# Substitutions in a nanobody designed against a DUF1883 domain-containing protein

The target, a DUF1883 domain-containing protein, was represented by this sequence: MSVIRTRLKLFGGDTVVVHCSEKCNIHLMCETQPHNGQMTVGFGEILGVSDTDTAYLGVPYSGFWSVIIDAKSDSPEHSVRYLPA

The starting nanobody, numbered sequentially rather than by an antibody scheme, was: EVQLVESGGGLVQPGGSLRLSCAASGFTFSNSVMSWVRQAPGKGLEWVATIFSLSGEADYVDSVKGRFTISRDNAKKSLYLQMNSLRAEDTAVYYCAKEANEPDWPKSRGQGTLVTVSS

Modelled complex:
Amino acid sequence: MSVIRTRLKLFGGDTVVVHCSEKCNIHLMCETQPHNGQMTVGFGEILGVSDTDTAYLGVPYSGFWSVIIDAKSDSPEHSVRYLPA
Amino acid sequence: EVQLVESGGGLVQPGGSLRLSCAASGFTFSNSVMSWVRQAPGKGLEWVATIFSLSGEADYVDSVKGRFTISRDNAKKSLYLQMNSLRAEDTAVYYCAKEANEPDWPKSRGQGTLVTVSS
């Protein structure tokens, strides 16, 4: 079992495209940022698609995001790309 | 309806330990990324730890690495935080949080449990 983490600078409107050699859970997680003087929690926002080998995840706003591949195997083959808006 | 109920907080001396629990209902717990967050008096929310649903791997804020352990029991629909070597700066209300794992689901958190670390 493994988690693969890829940190990217992304812009709102980008689409992250993830392929994995197996079914896995795929998440897009934002670093916590202050908003209107208030801190957000966790990685900020977590967007995800469960039980899939292919995901298209829309980036809601600009910032640093982590693309997470949560997998059953130790070293799944994978690719992470993004398409600019 | 998502419900999250934290428990296990209390008063403890520096160097002590506490184990927090969170009872979850109203959603498929085993598919959800779960987090602990905390709020110190007079401060904003701080992320503490996250545990992933499929692998069971965890991430921690640097200040708690090696001292805190997040865990889950999917059969009991429960999330845990083992806190060791507690320090005064760990004093906070601790919240269990369900992260959104579909695009239009909001985050949810409980009412919190107070941890006070004081001599």

All structures and outcomes described here are computed predictions, plausible but untested by experiment.

## Round 1: p.Asn101Pro

Taken alone, the p.Asn101Pro variant was predicted to bind about as tightly as the starting design. Binder Asn101, in CDR3, had only grazed target His27, Ile46 and Gly48, and proline retained just the glancing contact with Gly48. The asparagine apparently contributed little that could be lost. Although binder Val37 gained contact with target Phe43, the starting design remained the best so far.

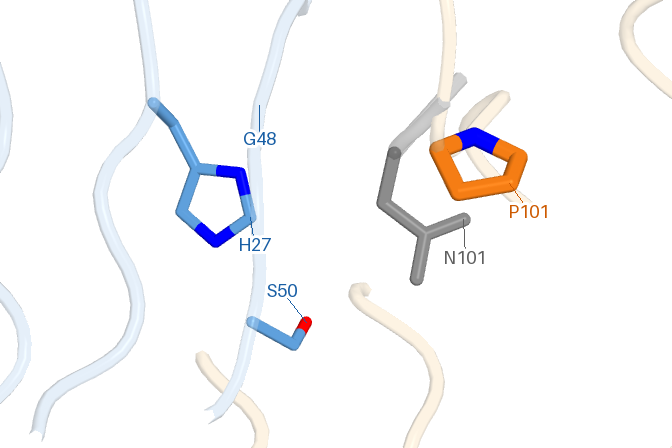
The p.Asn101Pro substitution, with the old side chain gray, the new one orange, and target His27, Gly48 and Ser50 blue. The close-ups each come from a single predicted structure, whose polar contacts are dashed; a bond that most other predictions lack is treated as absent in the text.

## Round 2: p.Ala100Pro

Should p.Ala100Pro be made, the model indicated, recognition of the target would continue essentially unaltered. Binder Ala100 in CDR3 had brushed target Ile46 and Leu47. With proline the nanobody shifted, resting the new ring against target Gln38 and bringing binder Phe52 onto target His27. The rearrangement offered no evident net benefit, and alanine stayed.

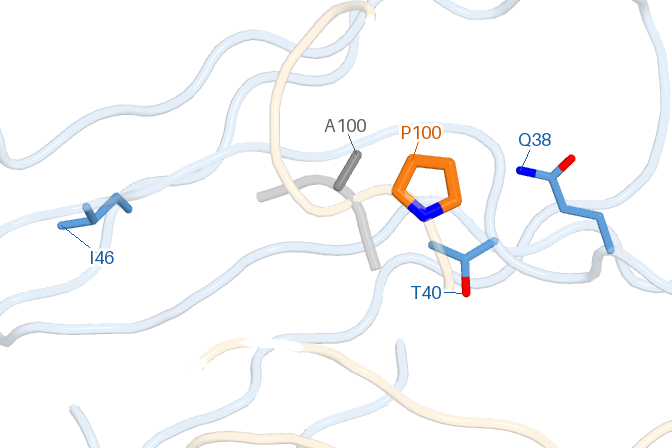
The p.Ala100Pro substitution with target Gln38, Thr40 and Ile46.

## Round 3: p.Leu54Ile

Against the best design so far, p.Leu54Ile roughly tied on predicted affinity. Binder Leu54 in CDR2 nestled among target Cys24, Asn25, Asp70, Ala71 and Lys72, with a backbone hydrogen bond to Asp70. Isoleucine preserved all of these contacts despite a shift in pose, probably because it matches leucine in size and hydrophobicity. Leucine was retained.

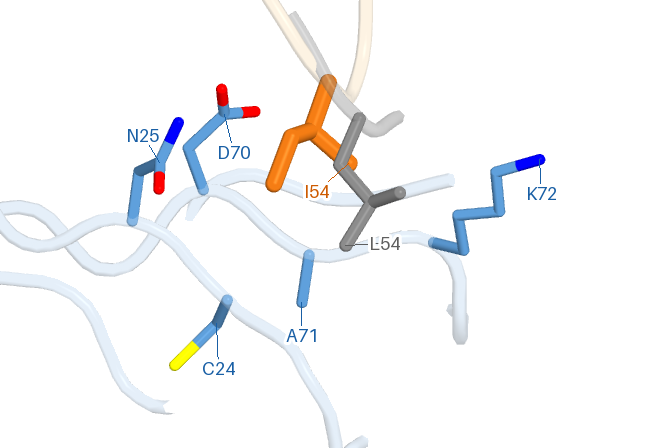
The p.Leu54Ile substitution with target Cys24, Asn25, Asp70, Ala71 and Lys72.

## Round 4: p.Val33Leu, p.Ser53Arg, p.Asn101Leu and p.Lys107Leu

When p.Val33Leu, p.Ser53Arg, p.Asn101Leu and p.Lys107Leu were put into the binder, predicted affinity fell sharply. Binder Val33 in CDR1 had lain against target His27, and binder Ser53 in CDR2 had hydrogen-bonded to target Asn25. In CDR3, Asn101 was peripheral and Lys107 met target Val41. The variant could not be placed reliably and was discarded. Crowding at binder positions 33 and 53 was plausible, but no substitution could be blamed individually.

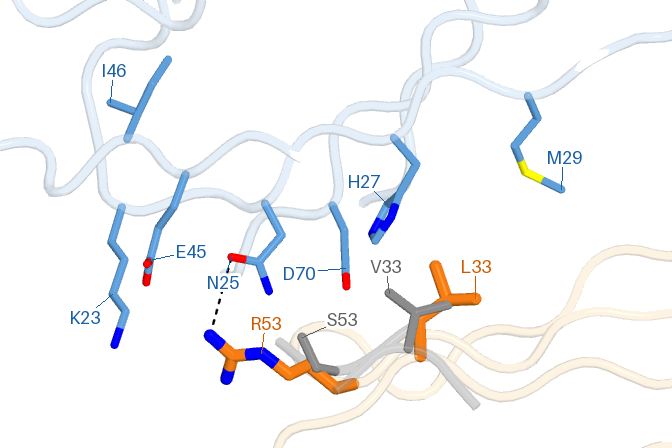
The p.Ser53Arg and p.Val33Leu substitutions with target residues including Asn25, His27, Met29 and Asp70.

## Round 5: p.Val33Tyr

On its own, p.Val33Tyr was expected to make the nanobody bind less tightly than the best design so far. The compact valine had fitted beside target His27, where a large phenolic ring may have lacked room. No dependable pose emerged to confirm this, and valine stayed.

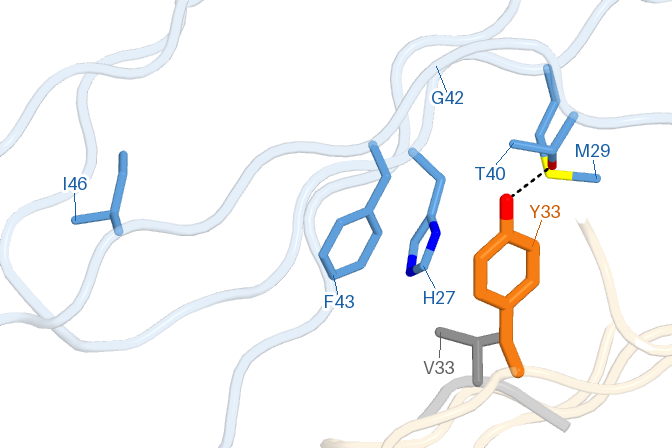
The p.Val33Tyr substitution with target residues including His27, Met29, Phe43 and Ile46.

## Round 6: p.Ala58Tyr

Were p.Ala58Tyr made, recognition of the target was predicted to deteriorate. Binder Ala58 in CDR2 had only skimmed target Arg5, and the variant's placement was uncertain, so the contacts did not explain the loss. The substitution was dropped.

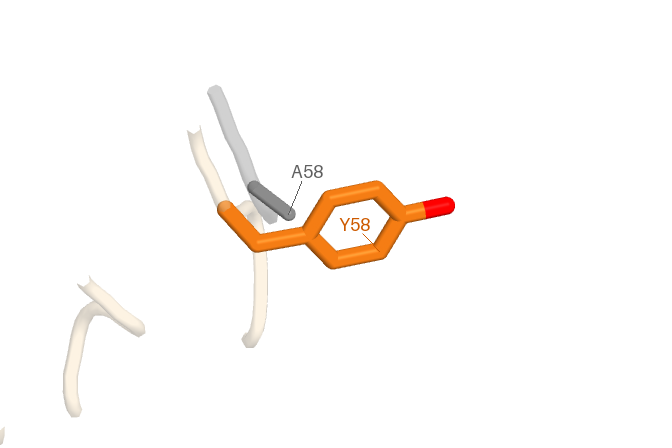
The p.Ala58Tyr substitution, with no target residue near enough to be drawn.

## Round 7: p.Leu54Lys

Against the best design so far, p.Leu54Lys lost heavily on predicted affinity. Leucine had filled the space between target Cys24 and Asn25 on one side and target Asp70 to Lys72 on the other. Lysine gave no credible pose and was rejected. Burying a charge is costly, and doing so near target Lys72 may have outweighed any attraction to Asp70.

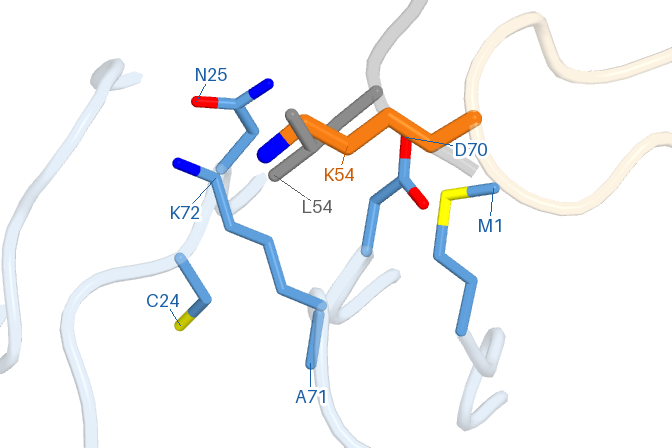
The p.Leu54Lys substitution with target Met1, Cys24, Asn25, Asp70, Ala71 and Lys72.

## Round 8: p.Leu54Arg, p.Glu99Gln, p.Ala100Tyr and p.Pro103Trp

When p.Leu54Arg, p.Glu99Gln, p.Ala100Tyr and p.Pro103Trp were introduced together, computed affinity dropped steeply. Binder Leu54 again gave way to a positive residue. In CDR3, Glu99 had leaned on target Ile46, Ala100 had made only light contact, and Pro103 had no consistent partner. The complex could not be modelled with confidence, and the set was abandoned. Round 7 made the arginine a reasonable suspect, although its effect was not isolated.

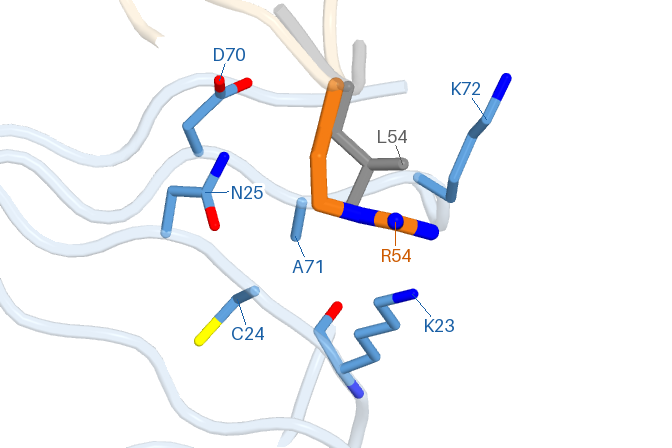
The p.Leu54Arg substitution with target Lys23, Cys24, Asn25, Asp70, Ala71 and Lys72.

## Round 9: p.Ser55Phe

Taken alone, the p.Ser55Phe variant was predicted to bind less tightly than the best design so far. Binder Ser55 in CDR2 had touched target Met1 and hydrogen-bonded to target Asp70 through both backbone and side chain. Phenylalanine adds bulk and has no hydroxyl to offer the carboxylate, which probably accounted for the decline. It yielded no trustworthy pose and was not kept.

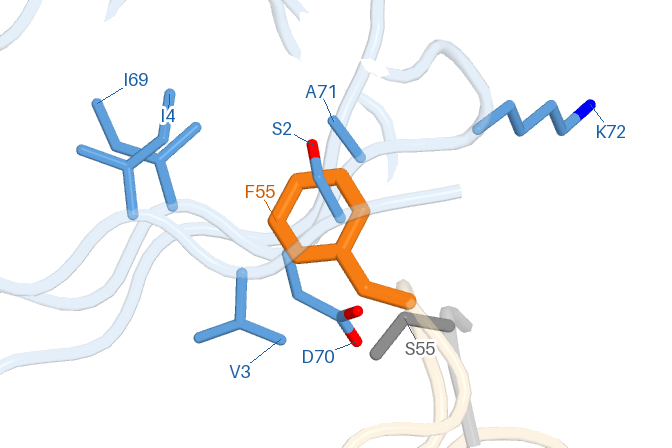
The p.Ser55Phe variant laid onto the earlier design's pose, with target residues including Ser2, Val3 and Asp70.

## Round 10: p.Phe52Leu, p.Leu54Thr, p.Ser55Lys and p.Glu99Leu

Should p.Phe52Leu, p.Leu54Thr, p.Ser55Lys and p.Glu99Leu be combined, the model indicated, recognition would deteriorate severely. Binder Phe52 in CDR2 had covered a hydrophobic patch formed by target Val3, Met29 and Ile68. The set removed that ring, altered both binder Leu54 and Ser55 beside target Asp70, and replaced the glutamate adjoining target Ile46. Several supports may have failed at once, but their shares were inseparable and the resulting geometry was unclear. None of the substitutions was carried forward.

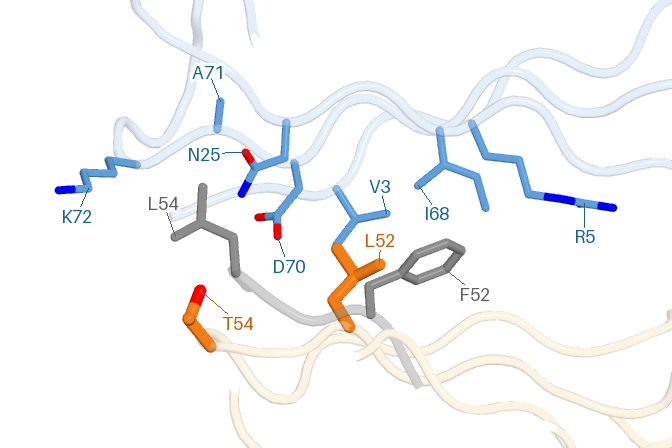
The p.Leu54Thr and p.Phe52Leu substitutions with target residues including Val3, Asn25, Ile68 and Asp70.

## Round 11: p.Ser55Arg

Against the best design so far, p.Ser55Arg lost on modelled affinity. Arginine could in principle have replaced serine's hydrogen bond to target Asp70 with a salt bridge, but no reliable structure supported one. Its side chain was perhaps too long to engage a carboxylate already within reach of serine, which stayed.

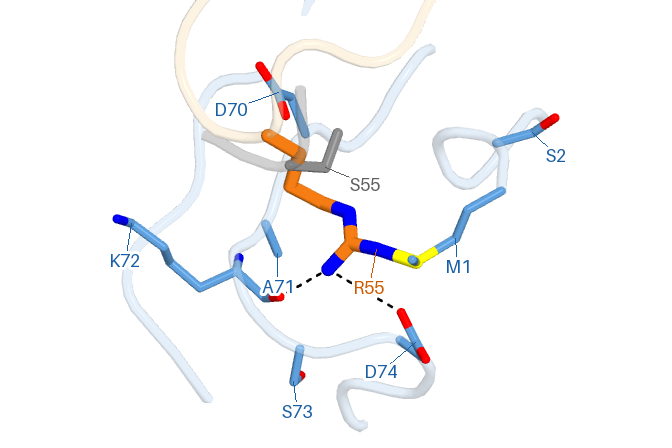
The p.Ser55Arg substitution with target residues including Met1, Asp70, Lys72 and Asp74.

## Round 12: p.Ser55Ile

When p.Ser55Ile was put into the binder, predicted affinity fell a long way. The variant had no well-defined pose and was set aside. Like phenylalanine and arginine, isoleucine removed the hydroxyl that bonded to target Asp70. Its branching next to the backbone may also have disturbed the main-chain hydrogen bond to that residue, which would explain the larger loss.

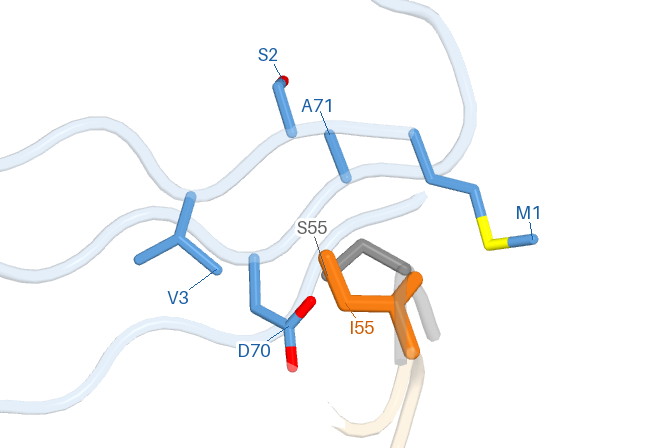
The p.Ser55Ile substitution with target Met1, Ser2, Val3, Asp70 and Ala71.

## Round 13: p.Val33Trp, p.Leu54Val, p.Ser55Lys and p.Asn101Phe

Taken together, p.Val33Trp, p.Leu54Val, p.Ser55Lys and p.Asn101Phe were predicted to give far weaker binding than the best design so far. They enlarged the residue facing target His27, shortened the binder's well-packed Leu54, removed the hydroxyl serving target Asp70 and added a ring at the interface edge. No convincing complex resulted, and the set was rejected. The loss agreed with earlier single substitutions at binder positions 33 and 55 but could not be assigned to either.

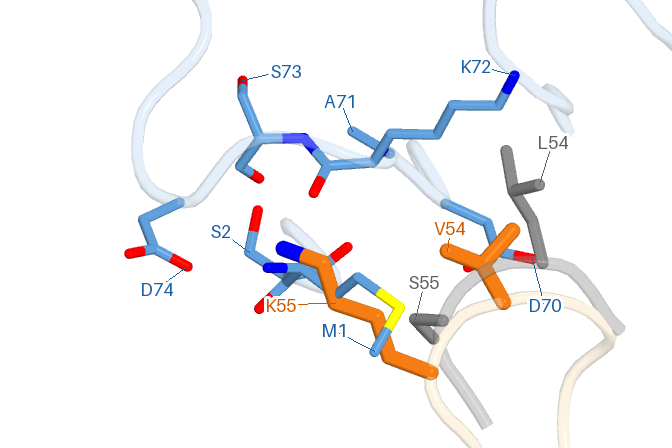
The p.Leu54Val and p.Ser55Lys substitutions laid onto the earlier design's pose, with target residues including Asp70, Ala71 and Lys72.

## Round 14: p.Val33Ala

Were p.Val33Ala made, recognition of the target was predicted to improve. Valine had pressed against target His27, which alanine scarcely reached, but the nanobody shifted and binder Phe52 came to lie against that histidine. Trimming CDR1 may have let the surfaces settle together more comfortably. The Phe52 contact was probably not the whole explanation, since it had appeared without benefit in round 2. This variant became the best design so far.

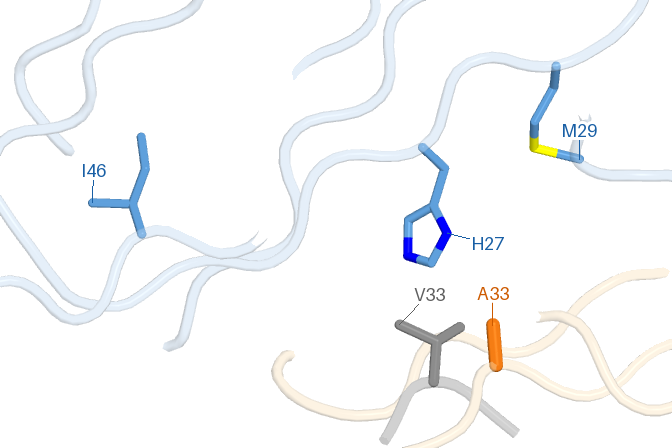
The p.Val33Ala substitution with target His27, Met29 and Ile46.

## Round 15: p.Ala33Asp

Against the best design so far, p.Ala33Asp lost by a wide margin on predicted affinity. Alanine had sat lightly beside target His27, whereas aspartate left the binding geometry unresolved. Modest size apparently did not suffice here, perhaps because a carboxylate would be stripped of water without adequate compensation. Alanine was kept.

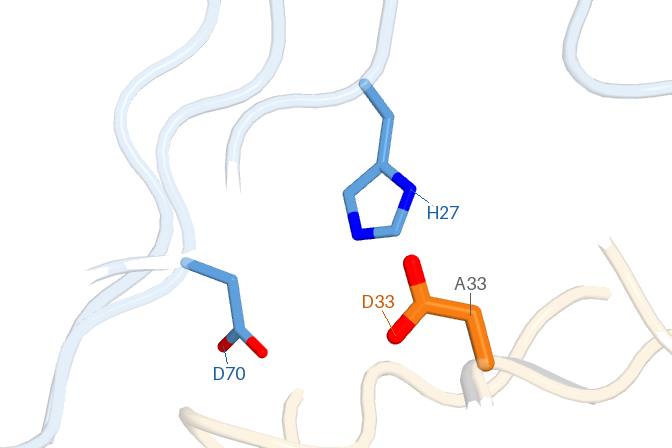
The p.Ala33Asp variant laid onto the earlier design's pose, with target His27 and Asp70.

## Round 16: p.Leu54Ser

When p.Leu54Ser was put into the Ala33 binder, computed affinity fell greatly. Leucine by then contacted target Lys23 as well as Cys24, Asn25, Asp70, Ala71 and Lys72. The serine variant could not be positioned with any assurance, and its small polar side chain presumably left that space unfilled. Even polar and charged target residues present carbon surfaces that a hydrophobic side chain can cover. Leucine stayed.

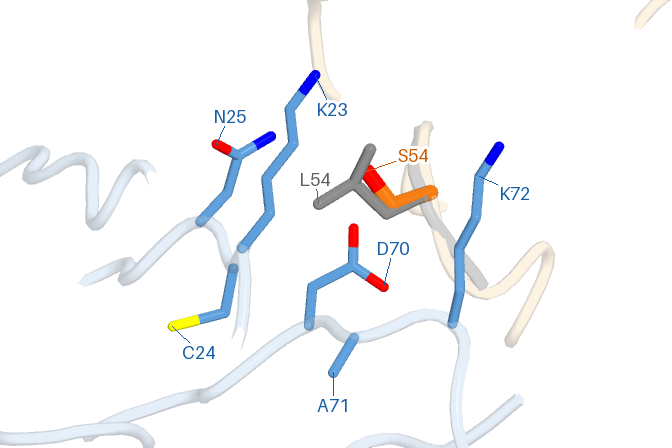
The p.Leu54Ser variant laid onto the earlier design's pose, with target Lys23 to Asn25 and Asp70 to Lys72.

## Round 17: p.Glu57Ala

As a single change, p.Glu57Ala was expected to give tighter binding than the best design so far. Binder Glu57 in CDR2 had lain along target Ser2 and Val3; alanine kept only the Ser2 contact, and the pose moved. Because the glutamate had formed no salt bridge with the target, removing it may have spared the cost of partly burying an unpaired charge. Ala57 was carried forward with Ala33.

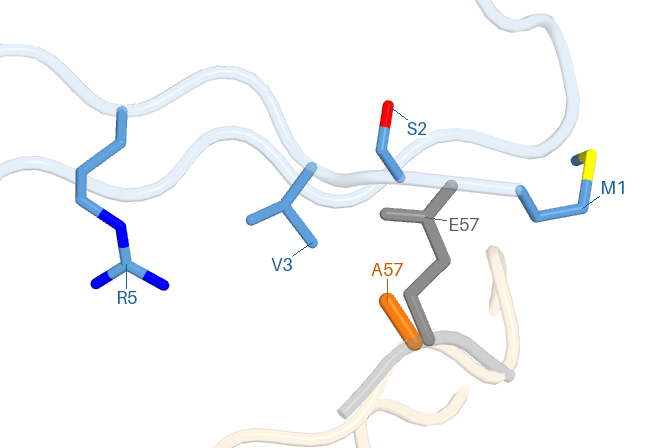
The p.Glu57Ala substitution with target Met1, Ser2, Val3 and Arg5.

## Round 18: p.Ser53Ala, p.Glu99Asp, p.Ala100Pro and p.Asn101Pro

Should p.Ser53Ala, p.Glu99Asp, p.Ala100Pro and p.Asn101Pro be made together, the model indicated, recognition would improve over the best design so far. Binder position 53 gave up its hydrogen bond to target Asn25 but kept a backbone bond to target Asp70. Earlier shifts had brought binder Glu99 against target Thr40, with hydrogen bonds to its backbone and side chain; aspartate retained only the side-chain bond. Binder Pro100 settled on target Phe43, where alanine had merely grazed target Thr40, and binder position 101 moved from target Phe43 to Gln38.

As the pose shifted again, binder Trp47 met target Gly37, binder Leu54 regained target Lys72, and binder Trp105 hydrogen-bonded to the backbone of target Asn36. The prolines may have stiffened CDR3 in a complementary shape, but each had been neutral alone in the starting design, and no single substitution could be credited. All four were kept.

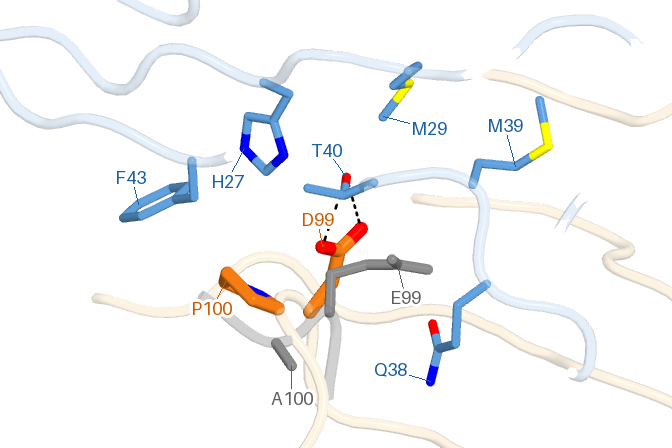
The p.Glu99Asp and p.Ala100Pro substitutions with target residues including Gln38, Met39, Thr40 and Phe43.

## The final design

The best design overall carried p.Val33Ala, p.Ser53Ala, p.Glu57Ala, p.Glu99Asp, p.Ala100Pro and p.Asn101Pro. It ranked far above the starting design in predicted binding, and its interface was modelled with confidence.

Its sequence was: EVQLVESGGGLVQPGGSLRLSCAASGFTFSNSAMSWVRQAPGKGLEWVATIFALSGAADYVDSVKGRFTISRDNAKKSLYLQMNSLRAEDTAVYYCAKDPPEPDWPKSRGQGTLVTVSS

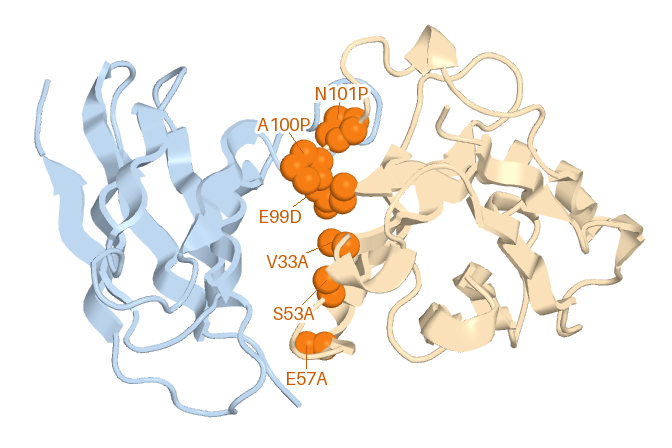
The final complex, with the target pale blue, the binder pale orange, and side chains that differ from the start as orange spheres.

## What the predictions favored

The modelled interface centered on the binder's CDR2. Phe52 supplied an aromatic ring for target Val3, His27, Met29, Ile68 and Asp70, and binder Asp59 formed a salt bridge with target Arg5, although neither was varied alone. Binder position 54 favored leucine or isoleucine over lysine or serine. Position 55 favored serine, whose hydroxyl joined the backbone of binder residues 53 to 55 in holding target Asp70. At binder positions 33 and 57, small, uncharged alanine was preferred despite touching the target less.

A second surface engaged the target's loop from Asn36 to Thr40 and nearby Phe43. It drew on the binder's hydrophobic framework residues Val37, Leu45 and Trp47 and on CDR3, where Asp99 and Trp105 supplied hydrogen bonds and Pro100, Pro101 and Pro106 supplied packing. The evidence supported this arrangement only as a whole.

The predictions argued against a bulky or acidic residue at binder position 33, a positive or small polar one at 54, a large or branched one at 55, and tyrosine at 58. Overall, they favored a binder that kept its hydrophobic anchors and its hydrogen bonds to target Asp70, with small side chains around them.